Designing a minibinder against corrinoid adenosyltransferase

The target is corrinoid adenosyltransferase from Chloroflexota.

Target sequence: MFFSRRGDDGFTDLLGGQRLAKESLRIHALGDMDEATSAIGLARALALEADTKAALLHVQKDLYLLMADIATVEGRMAGQQRLAEDAVQQLETIIASFDPRVTIPKEFVATGDSVPGAALDVARAVVRRAERTVTHLFHSGEGANQTMITYLNRLSSLLFGLARFEDTAAGTAPTISKTITQ

Starting binder: ESELEEFFEYLVEVLEDFKEKNGDKEDLRELYEYLVKIMLNFADRDEDDRELFEEFKRKLEDIVNN

Predicted starting complex, target first:
Amino acid sequence: MFFSRRGDDGFTDLLGGQRLAKESLRIHALGDMDEATSAIGLARALALEADTKAALLHVQKDLYLLMADIATVEGRMAGQQRLAEDAVQQLETIIASFDPRVTIPKEFVATGDSVPGAALDVARAVVRRAERTVTHLFHSGEGANQTMITYLNRLSSLLFGLARFEDTAAGTAPTISKTITQ
Amino acid sequence: ESELEEFFEYLVEVLEDFKEKNGDKEDLRELYEYLVKIMLNFADRDEDDRELFEEFKRKLEDIVNN
Repeated sequence: MFFSRRGDDGFTDLLGGQRLAKESLRIHALGDMDEATSAIGLARALALEADTKAALLHVQKDLYLLMADIATVEGRMAGQQRLAEDAVQQLETIIASFDPRVTIPKEFVATGDSVPGAALDVARAVVRRAERTVTHLFHSGEGANQTMITYLNRLSSLLFGLARFEDTAAGTAPTISKTITQ
Repeated sequence: ESELEEFFEYLVEVLEDFKEKNGDKEDLRELYEYLVKIMLNFADRDEDDRELFEEFKRKLEDIVNN
């Protein structure tokens, strides 16, 4: 074959085609976590509310601890957890502190109503991708643990609520995605 | 103290082991960059922690460059 269509079906990736090999699963997870930390940092810089900024800074510190745990997933330090034992509970407490101050639309929300809300919605999408990658690492037997997966899941919920909180602070009404489908 | 140094020593081992198992130089440099970010986050404003960080960053650089 003078040129290959096998790359078209995803089978023959030329140079980097082995990036899903077991040794590279950790790099992939670290990369997704690094992007999540950066996206949350952008959202923190853009946030209007001091409480949002404080929550996001707390999360960024936790994400670096998760990265350390991912980096050390195998070898003599495997299973040593740097993320606090109660990190998920602390995150749930933060979520609860915003609950009475957030208006969640009944309809499916289209993102982009405010700058800080949009940044938080982007960060949420990135975190959801990182959760899938960490879940893969956990199921591959590479030692990512259930606490990490649960934390990222709760973080997705926090980011959704913070986006709506910031939309309200910016004085914008949510754009309901139902109008998009009509 | 000893715990931080032991952790940084382990991160060096992580990069060494990766290099031995994977010949992709771009992946090796990418892992190096993530490990440096991790170490920096643990090396707060304490001068001793910063000196430790610089020492171990050089060890990681040697692995990547050789």

All structures and outcomes here are computed rather than measured, so every verdict on binding is a prediction from a modelled interface.

1. In the starting binder, the first incumbent, Glu13 and Lys37 form salt bridges with target Arg76 and Asp34, respectively. What does p.Glu13Trp/p.Lys37Arg do? Result: It is predicted to impair binding, and the incumbent stays. The candidate cannot be placed reliably on the target, so contacts cannot show which mutation is responsible.

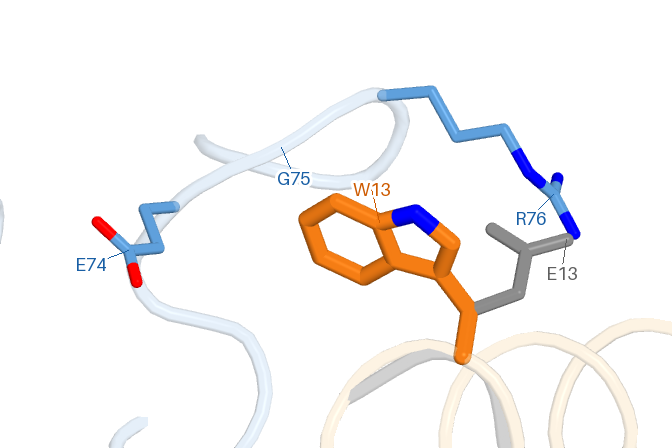
p.Glu13Trp, overlaid on the incumbent's pose, near target Glu74, Gly75 and Arg76, with the old side chain gray, the new orange and target residues blue. Here and below, any dashes link polar atoms that lie close in one sampled model; the text counts only contacts that most of the models share.

2. Binder Asn41 rests against target Tyr64, and binder Phe42 against target Leu65, Ala68 and Arg82. How does p.Asn41Val/p.Phe42Tyr fare? Result: The pair is predicted to be tolerated, with essentially no change, and is not adopted. Val41 still meets target Tyr64, while Tyr42 only grazes target Leu65. A new contact between binder Tyr34 and target Met67 may offset lost packing.

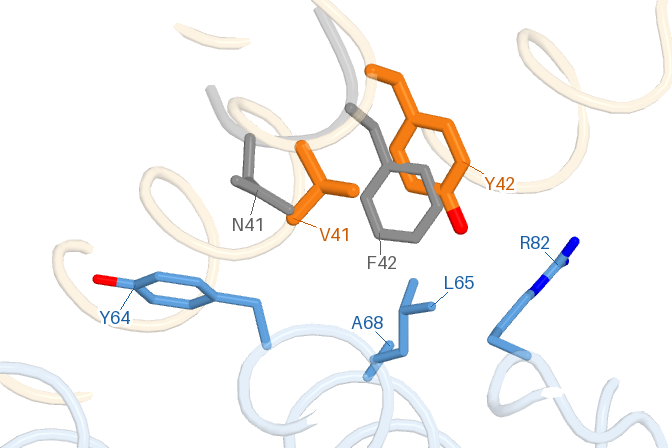
p.Asn41Val/p.Phe42Tyr beside target Tyr64, Leu65, Ala68 and Arg82.

3. Binder Leu11 and Leu35 just brush target Thr72 and Ala71, respectively. What follows from p.Leu11Val/p.Leu35Tyr? Result: The candidate is predicted to be severely damaging and is dropped. No dependable bound arrangement emerges. Since they touch so little of the target, these leucines may instead support the packing of the binder's own helices.

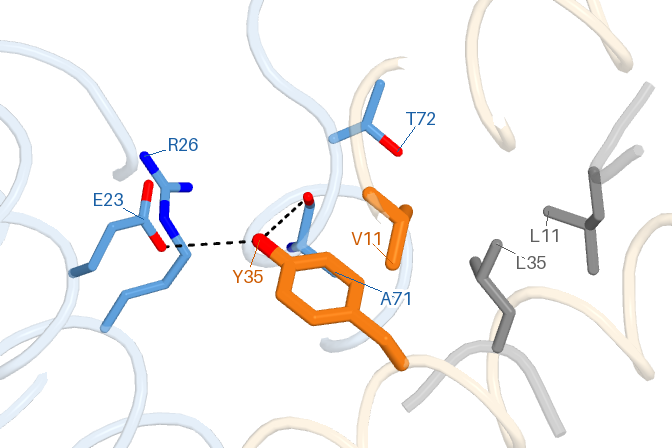
p.Leu11Val/p.Leu35Tyr with target Glu23, Arg26, Ala71 and Thr72.

4. Binder Tyr10 lies against the target loop at Thr72, Gly75, Arg76 and Met77 and hydrogen-bonds to its Glu74 backbone; binder Leu11 skims target Thr72. What about p.Tyr10Trp/p.Leu11His? Result: These mutations are predicted to impair binding greatly, so the incumbent stands. Placement is uncertain. A bulkier ring at 10 or a polar side chain at 11 could be the cause.

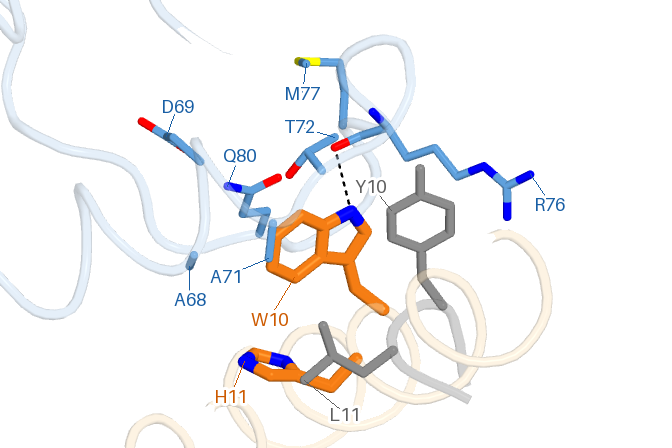
p.Tyr10Trp/p.Leu11His near target Ala68, Thr72, Arg76 and Met77.

5. Binder Glu13 pairs with target Arg76, and binder Leu35 lightly touches target Ala71. How does p.Glu13Leu/p.Leu35Ala compare? Result: Predicted to be highly damaging, it is discarded. There is no trustworthy pose to interpret, though alanine might leave a cavity where leucine supports the binder's fold.

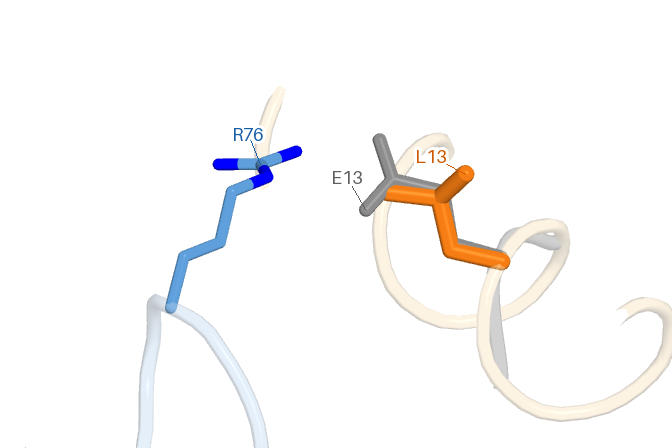
p.Glu13Leu, overlaid on the incumbent's pose, beside target Arg76.

6. Binder Glu6 and Glu13 both form salt bridges with target Arg76, and Glu6 also contacts target Met77. What does p.Glu6Lys/p.Glu13Asp bring? Result: It is predicted to impair binding and is not kept. Asp13 preserves its bridge, but Lys6 finds no lasting partner. Binder Tyr10 shifts from target Glu74, Gly75 and Arg76 toward Thr72 and Arg82. Positive charge near the target's arginine may disturb how the first helix sits.

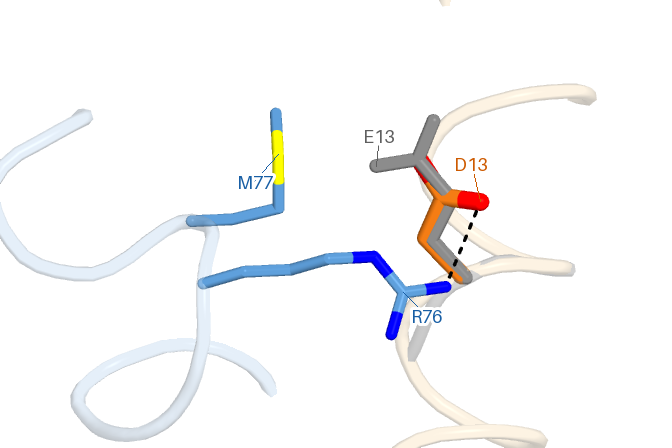
p.Glu13Asp near target Arg76 and Met77, with the incumbent overlaid on the new pose.

7. On the binder's second helix, Tyr34 contacts target Leu30, Gly31 and Asp34, while Asn41 contacts target Tyr64. What happens with p.Tyr34Ile/p.Asn41Phe? Result: The candidate is predicted to improve binding and becomes the incumbent. Ile34 retains only target Leu30, while Phe41 spreads across target Lys61, Tyr64 and Leu65. The ring plausibly buries more nonpolar surface, although neither mutation is tested alone.

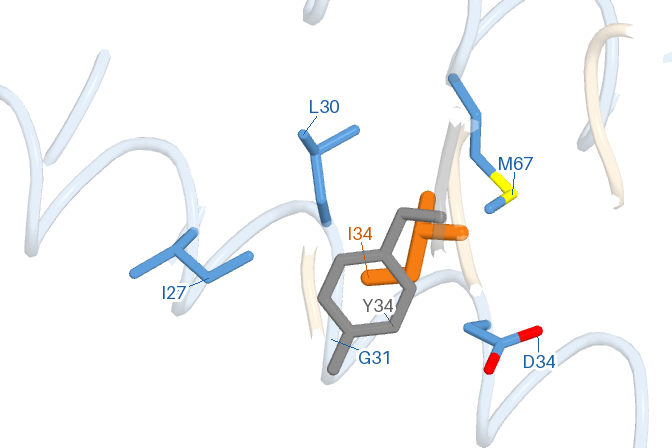
p.Tyr34Ile among target Ile27, Leu30, Gly31, Asp34 and Met67.

8. Binder Leu11 still grazes target Thr72, and binder Glu13 still bridges to target Arg76. How does p.Leu11His/p.Glu13Ser perform? Result: It is predicted to be very damaging, leaving the incumbent in place. His11 has no stable contact, and Ser13 scarcely reaches target Arg76. Binder Glu6 and Tyr10 also lose contacts with the target loop, suggesting a wider disturbance of the first helix.

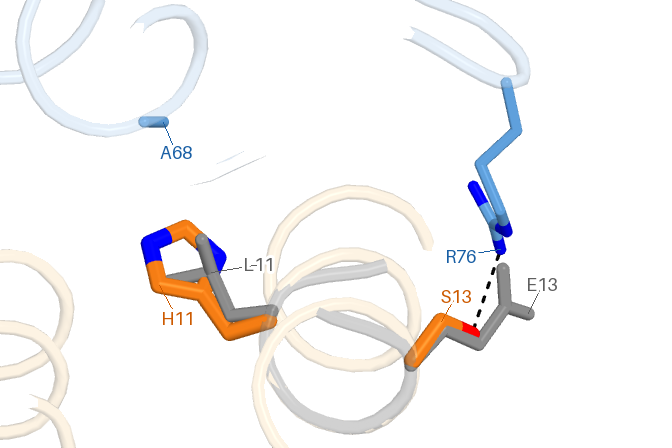
p.Leu11His/p.Glu13Ser near target Ala68 and Arg76, with the incumbent overlaid on the new pose.

9. Binder Glu13 pairs with target Arg76, while binder Glu30 leans on target Ile27. What is the effect of p.Glu13Lys/p.Glu30Ser? Result: The incumbent stays, as the pair is predicted to impair binding. Neither new residue holds a contact, and binder Glu6 loses its salt bridge. Repulsion from target Arg76 or reduced cover of target Ile27 could contribute.

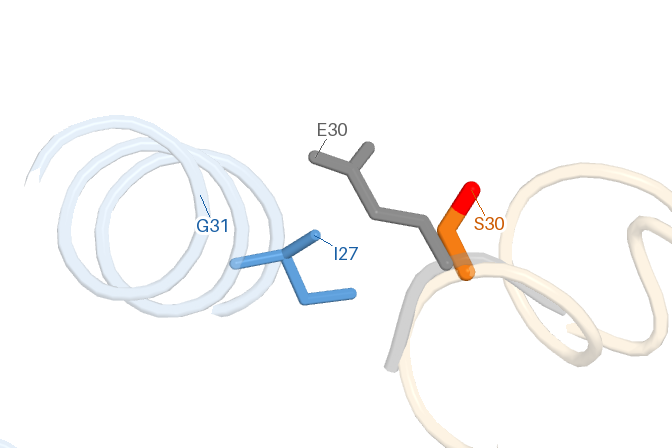
p.Glu30Ser beside target Ile27 and Gly31.

10. Binder Glu1 has no regular target partner, and binder Lys21 sits against target Glu23. What comes of p.Glu1Met/p.Lys21Gln? Result: The pair is predicted to be advantageous, and both mutations carry forward. Met1 remains unengaged, whereas Gln21 meets target Val73 and Glu74 and hydrogen-bonds to the latter's backbone. Elsewhere, binder Phe7 gains target Ala68 and binder Glu6 loses its bridge. The amide's hold on the loop may help, but its effect is not isolated.

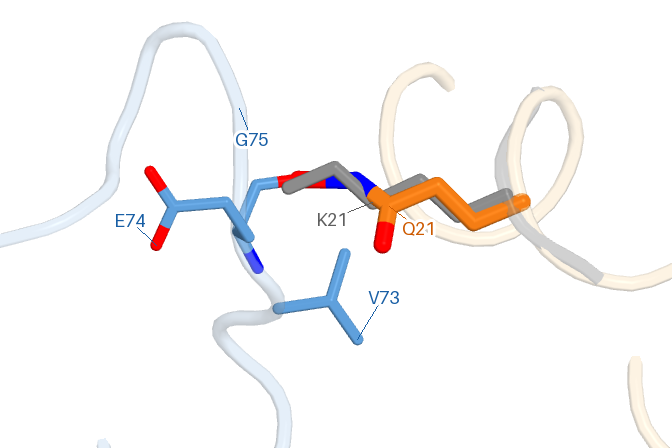
p.Lys21Gln near target Val73, Glu74 and Gly75, with the incumbent overlaid on the new pose.

11. Binder Phe7 touches target Leu65, Ala68 and Arg82; binder Phe42 touches target Lys61, Tyr64 and Leu65. How does p.Phe7Leu/p.Phe42Pro fare? Result: It is predicted to impair binding sharply and is set aside. Leu7 keeps only target Arg82, and Pro42 disengages. Lost aromatic packing probably matters, and proline may also distort the second helix.

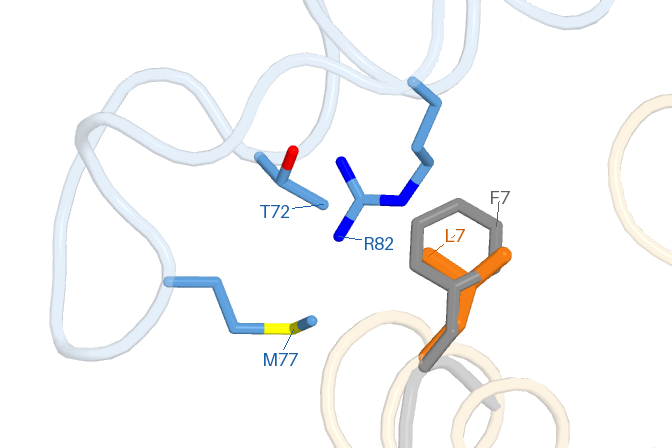
p.Phe7Leu near target Thr72, Met77 and Arg82, with the incumbent overlaid on the new pose.

12. Binder Ile38 nestles against target Tyr64 and Met67, and binder Phe41 against target Gln60, Lys61 and Tyr64. What does p.Ile38Phe/p.Phe41Trp do? Result: This candidate is predicted to be strongly damaging and is dropped. It yields no reliable pose. Two enlarged side chains a helical turn apart may overcrowd the surface around target Tyr64.

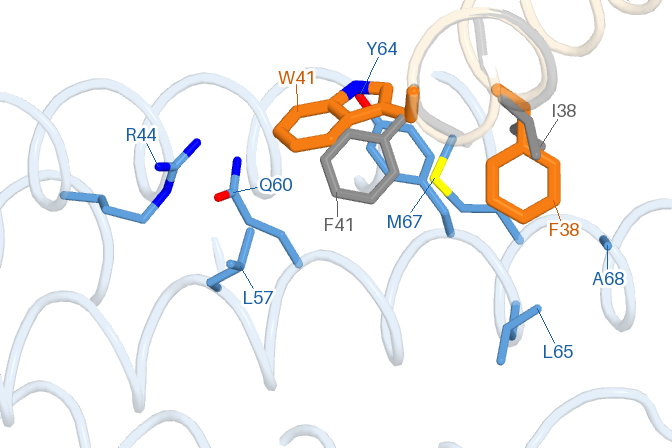
p.Ile38Phe/p.Phe41Trp, overlaid on the incumbent's pose, near target Leu57, Gln60, Tyr64 and Met67.

13. Binder Glu30 contacts target Ile27, and binder Phe41 covers target Gln60, Lys61 and Tyr64. What about p.Glu30Lys/p.Phe41Ser? Result: The mutations are predicted to impair binding severely, and neither is kept. Lys30 merely brushes target Gly31, and Ser41 retains only target Tyr64. Packing lost at both sites seems to outweigh the restored salt bridge from binder Glu6.

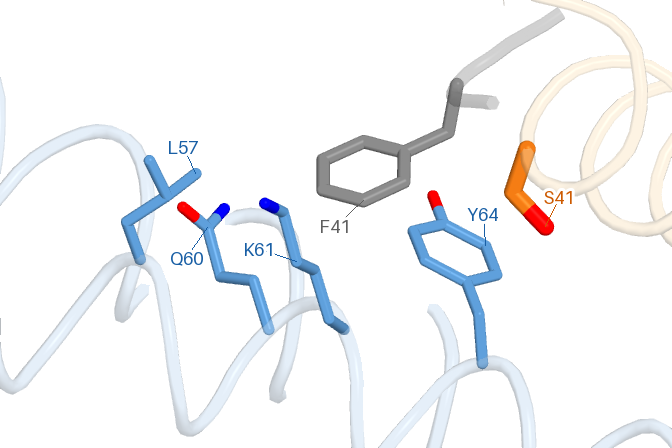
p.Phe41Ser with target Leu57, Gln60, Lys61 and Tyr64.

14. Binder Phe18 spans target Ile27 and Val73, while Asp24, in a binder loop, touches target Leu20. How does p.Phe18Ile/p.Asp24Thr compare? Result: It is predicted to be damaging, and the incumbent holds. Ile18 only skims target Glu23, Arg26 and Ile27, and Thr24 has no persistent contact. Isoleucine may be too short to replace the ring.

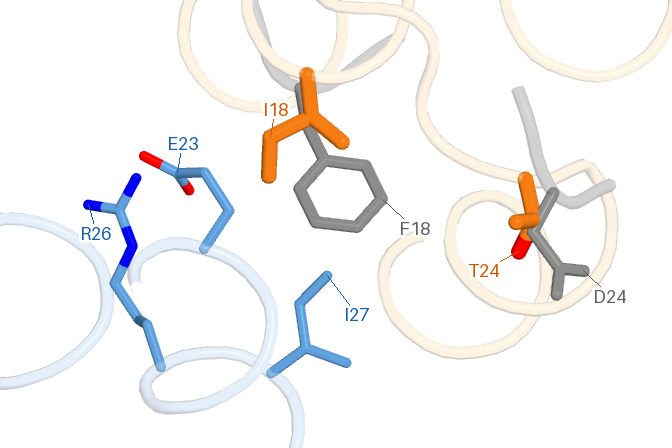
p.Phe18Ile/p.Asp24Thr near target Glu23, Arg26 and Ile27, with the incumbent overlaid on the new pose.

15. Binder loop residue Asn22 meets target Glu23, and binder Phe41 meets target Gln60, Lys61 and Tyr64. What follows from p.Asn22Gln/p.Phe41Tyr? Result: Predicted to impair binding greatly, the candidate is rejected. Gln22 grazes target Leu20 and Glu23, Tyr41 contacts target Lys61, Tyr64 and Leu65, and the binder's first helix gains contacts. This hardly explains so large a loss, though burying a hydroxyl could be costly.

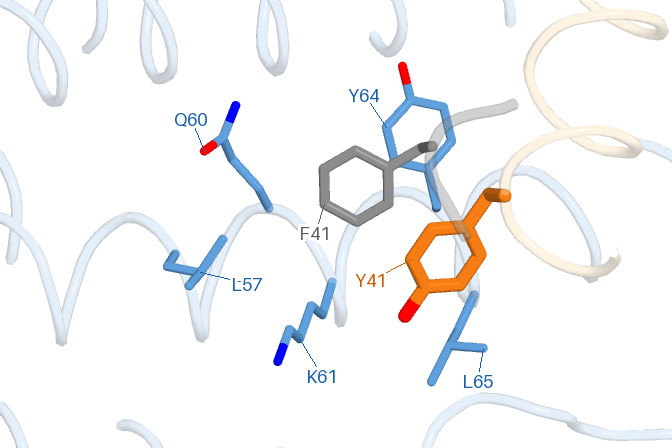
p.Phe41Tyr among target Leu57, Gln60, Lys61, Tyr64 and Leu65.

16. Binder Phe18 and Asp27 both touch target Ile27, and Phe18 also reaches target Val73. What happens with p.Phe18Met/p.Asp27Tyr? Result: The pair is predicted to be highly damaging and is not adopted. Met18 turns to target Glu23 and Arg26, while Tyr27 lies against target Glu23 and Ile27. Exchanging nonpolar partners for charged ones at position 18 may be a poor trade.

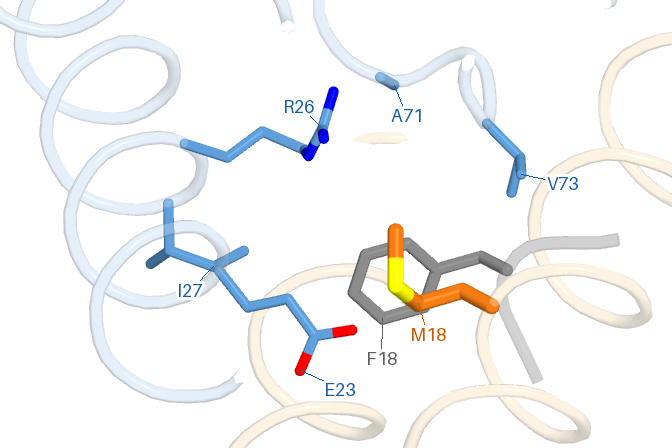
p.Phe18Met with target Glu23, Arg26, Ile27 and Val73.

17. Binder Asp17 contacts target Gly75 and Arg76, forms a salt bridge with that arginine and hydrogen-bonds to the target backbone at Arg76 and Met77. Binder Phe18 spans target Ile27 and Val73. How does p.Asp17Gln/p.Phe18Leu perform? Result: It is predicted to impair binding severely, so the incumbent remains. Gln17 just brushes target Glu74, and Leu18 keeps only target Ile27. Both lose hold of the target loop, a likely cause.

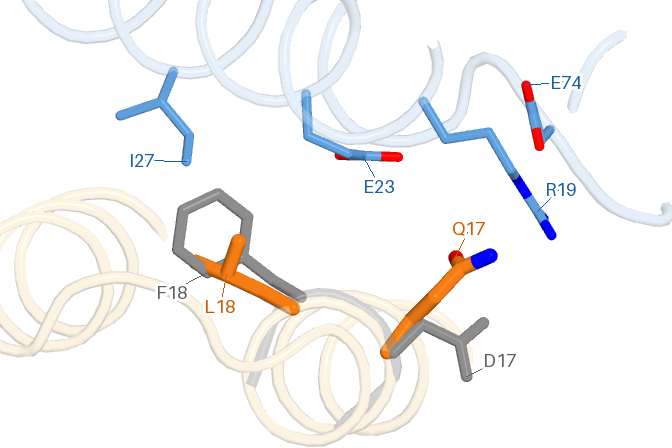
p.Asp17Gln/p.Phe18Leu near target Glu23, Ile27 and Glu74, with the incumbent overlaid on the new pose.

18. Binder Tyr10 hydrogen-bonds to target Thr72 and rests against target Met77, Gln80 and Arg82. Binder Glu13 bridges to target Arg76 and touches target Met77. What does p.Tyr10Phe/p.Glu13Gly bring? Result: The candidate is predicted to improve binding and replaces the incumbent. Phe10 keeps the packing without the hydrogen bond, and Gly13 only grazes target Arg76 and Met77. Binder Val14 gains target Thr72, while binder Phe7 loses target Ala68. Trimming these side chains may let the helix settle against the loop, but neither mutation earns separate credit.

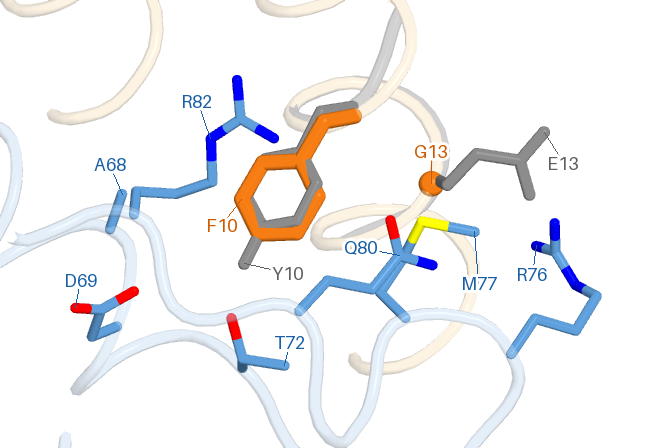
p.Tyr10Phe/p.Glu13Gly among target Thr72, Arg76, Met77, Gln80 and Arg82.

The best design overall is candidate 18, carrying p.Glu1Met/p.Tyr10Phe/p.Glu13Gly/p.Lys21Gln/p.Tyr34Ile/p.Asn41Phe. It is predicted to bind far better than the starting binder, and its interface is modelled with confidence.

Final binder: MSELEEFFEFLVGVLEDFKEQNGDKEDLRELYEILVKIMLFFADRDEDDRELFEEFKRKLEDIVNN

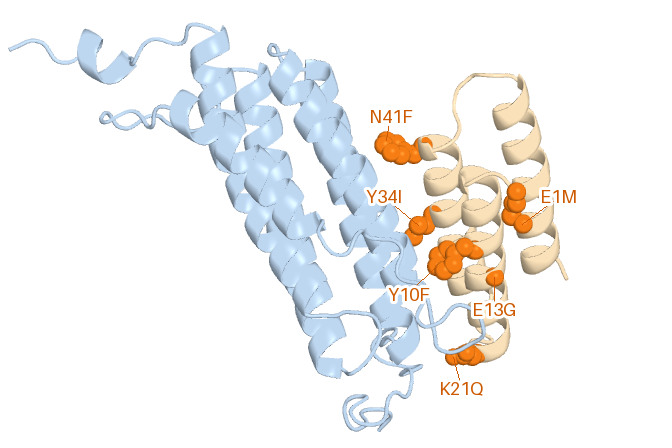
The final complex, with the target pale blue, the binder pale orange and side chains that differ from the start as orange spheres.

The predictions favor a binder that combines nonpolar packing with a polar grip on the target loop. On the binder's first helix, that means Phe7 against target Leu65 and Arg82, Phe10 and Val14 against target Met77, and Phe18 against target Ile27. The grip comes from acidic binder Glu16 and Asp17 pairing with target Arg76, and from binder Asp17 and Gln21 hydrogen-bonding to the loop backbone. Salt bridges from binder positions 6 and 13 appear dispensable.

On the second helix, the predictions favor Asp27 and Glu30 beside target Ile27, aliphatic Ile34 on target Leu30, positive Lys37 opposite target Asp34, and hydrophobic Ile38, Phe41 and Phe42 around target Tyr64. They disfavor replacing binder Leu11, Leu35 or Phe18, removing the acid at 17, placing lysine near target Arg76, putting proline at 42, and exchanging Phe41 for serine, tyrosine or tryptophan. Because every candidate carries two mutations, these single-position preferences remain inferences.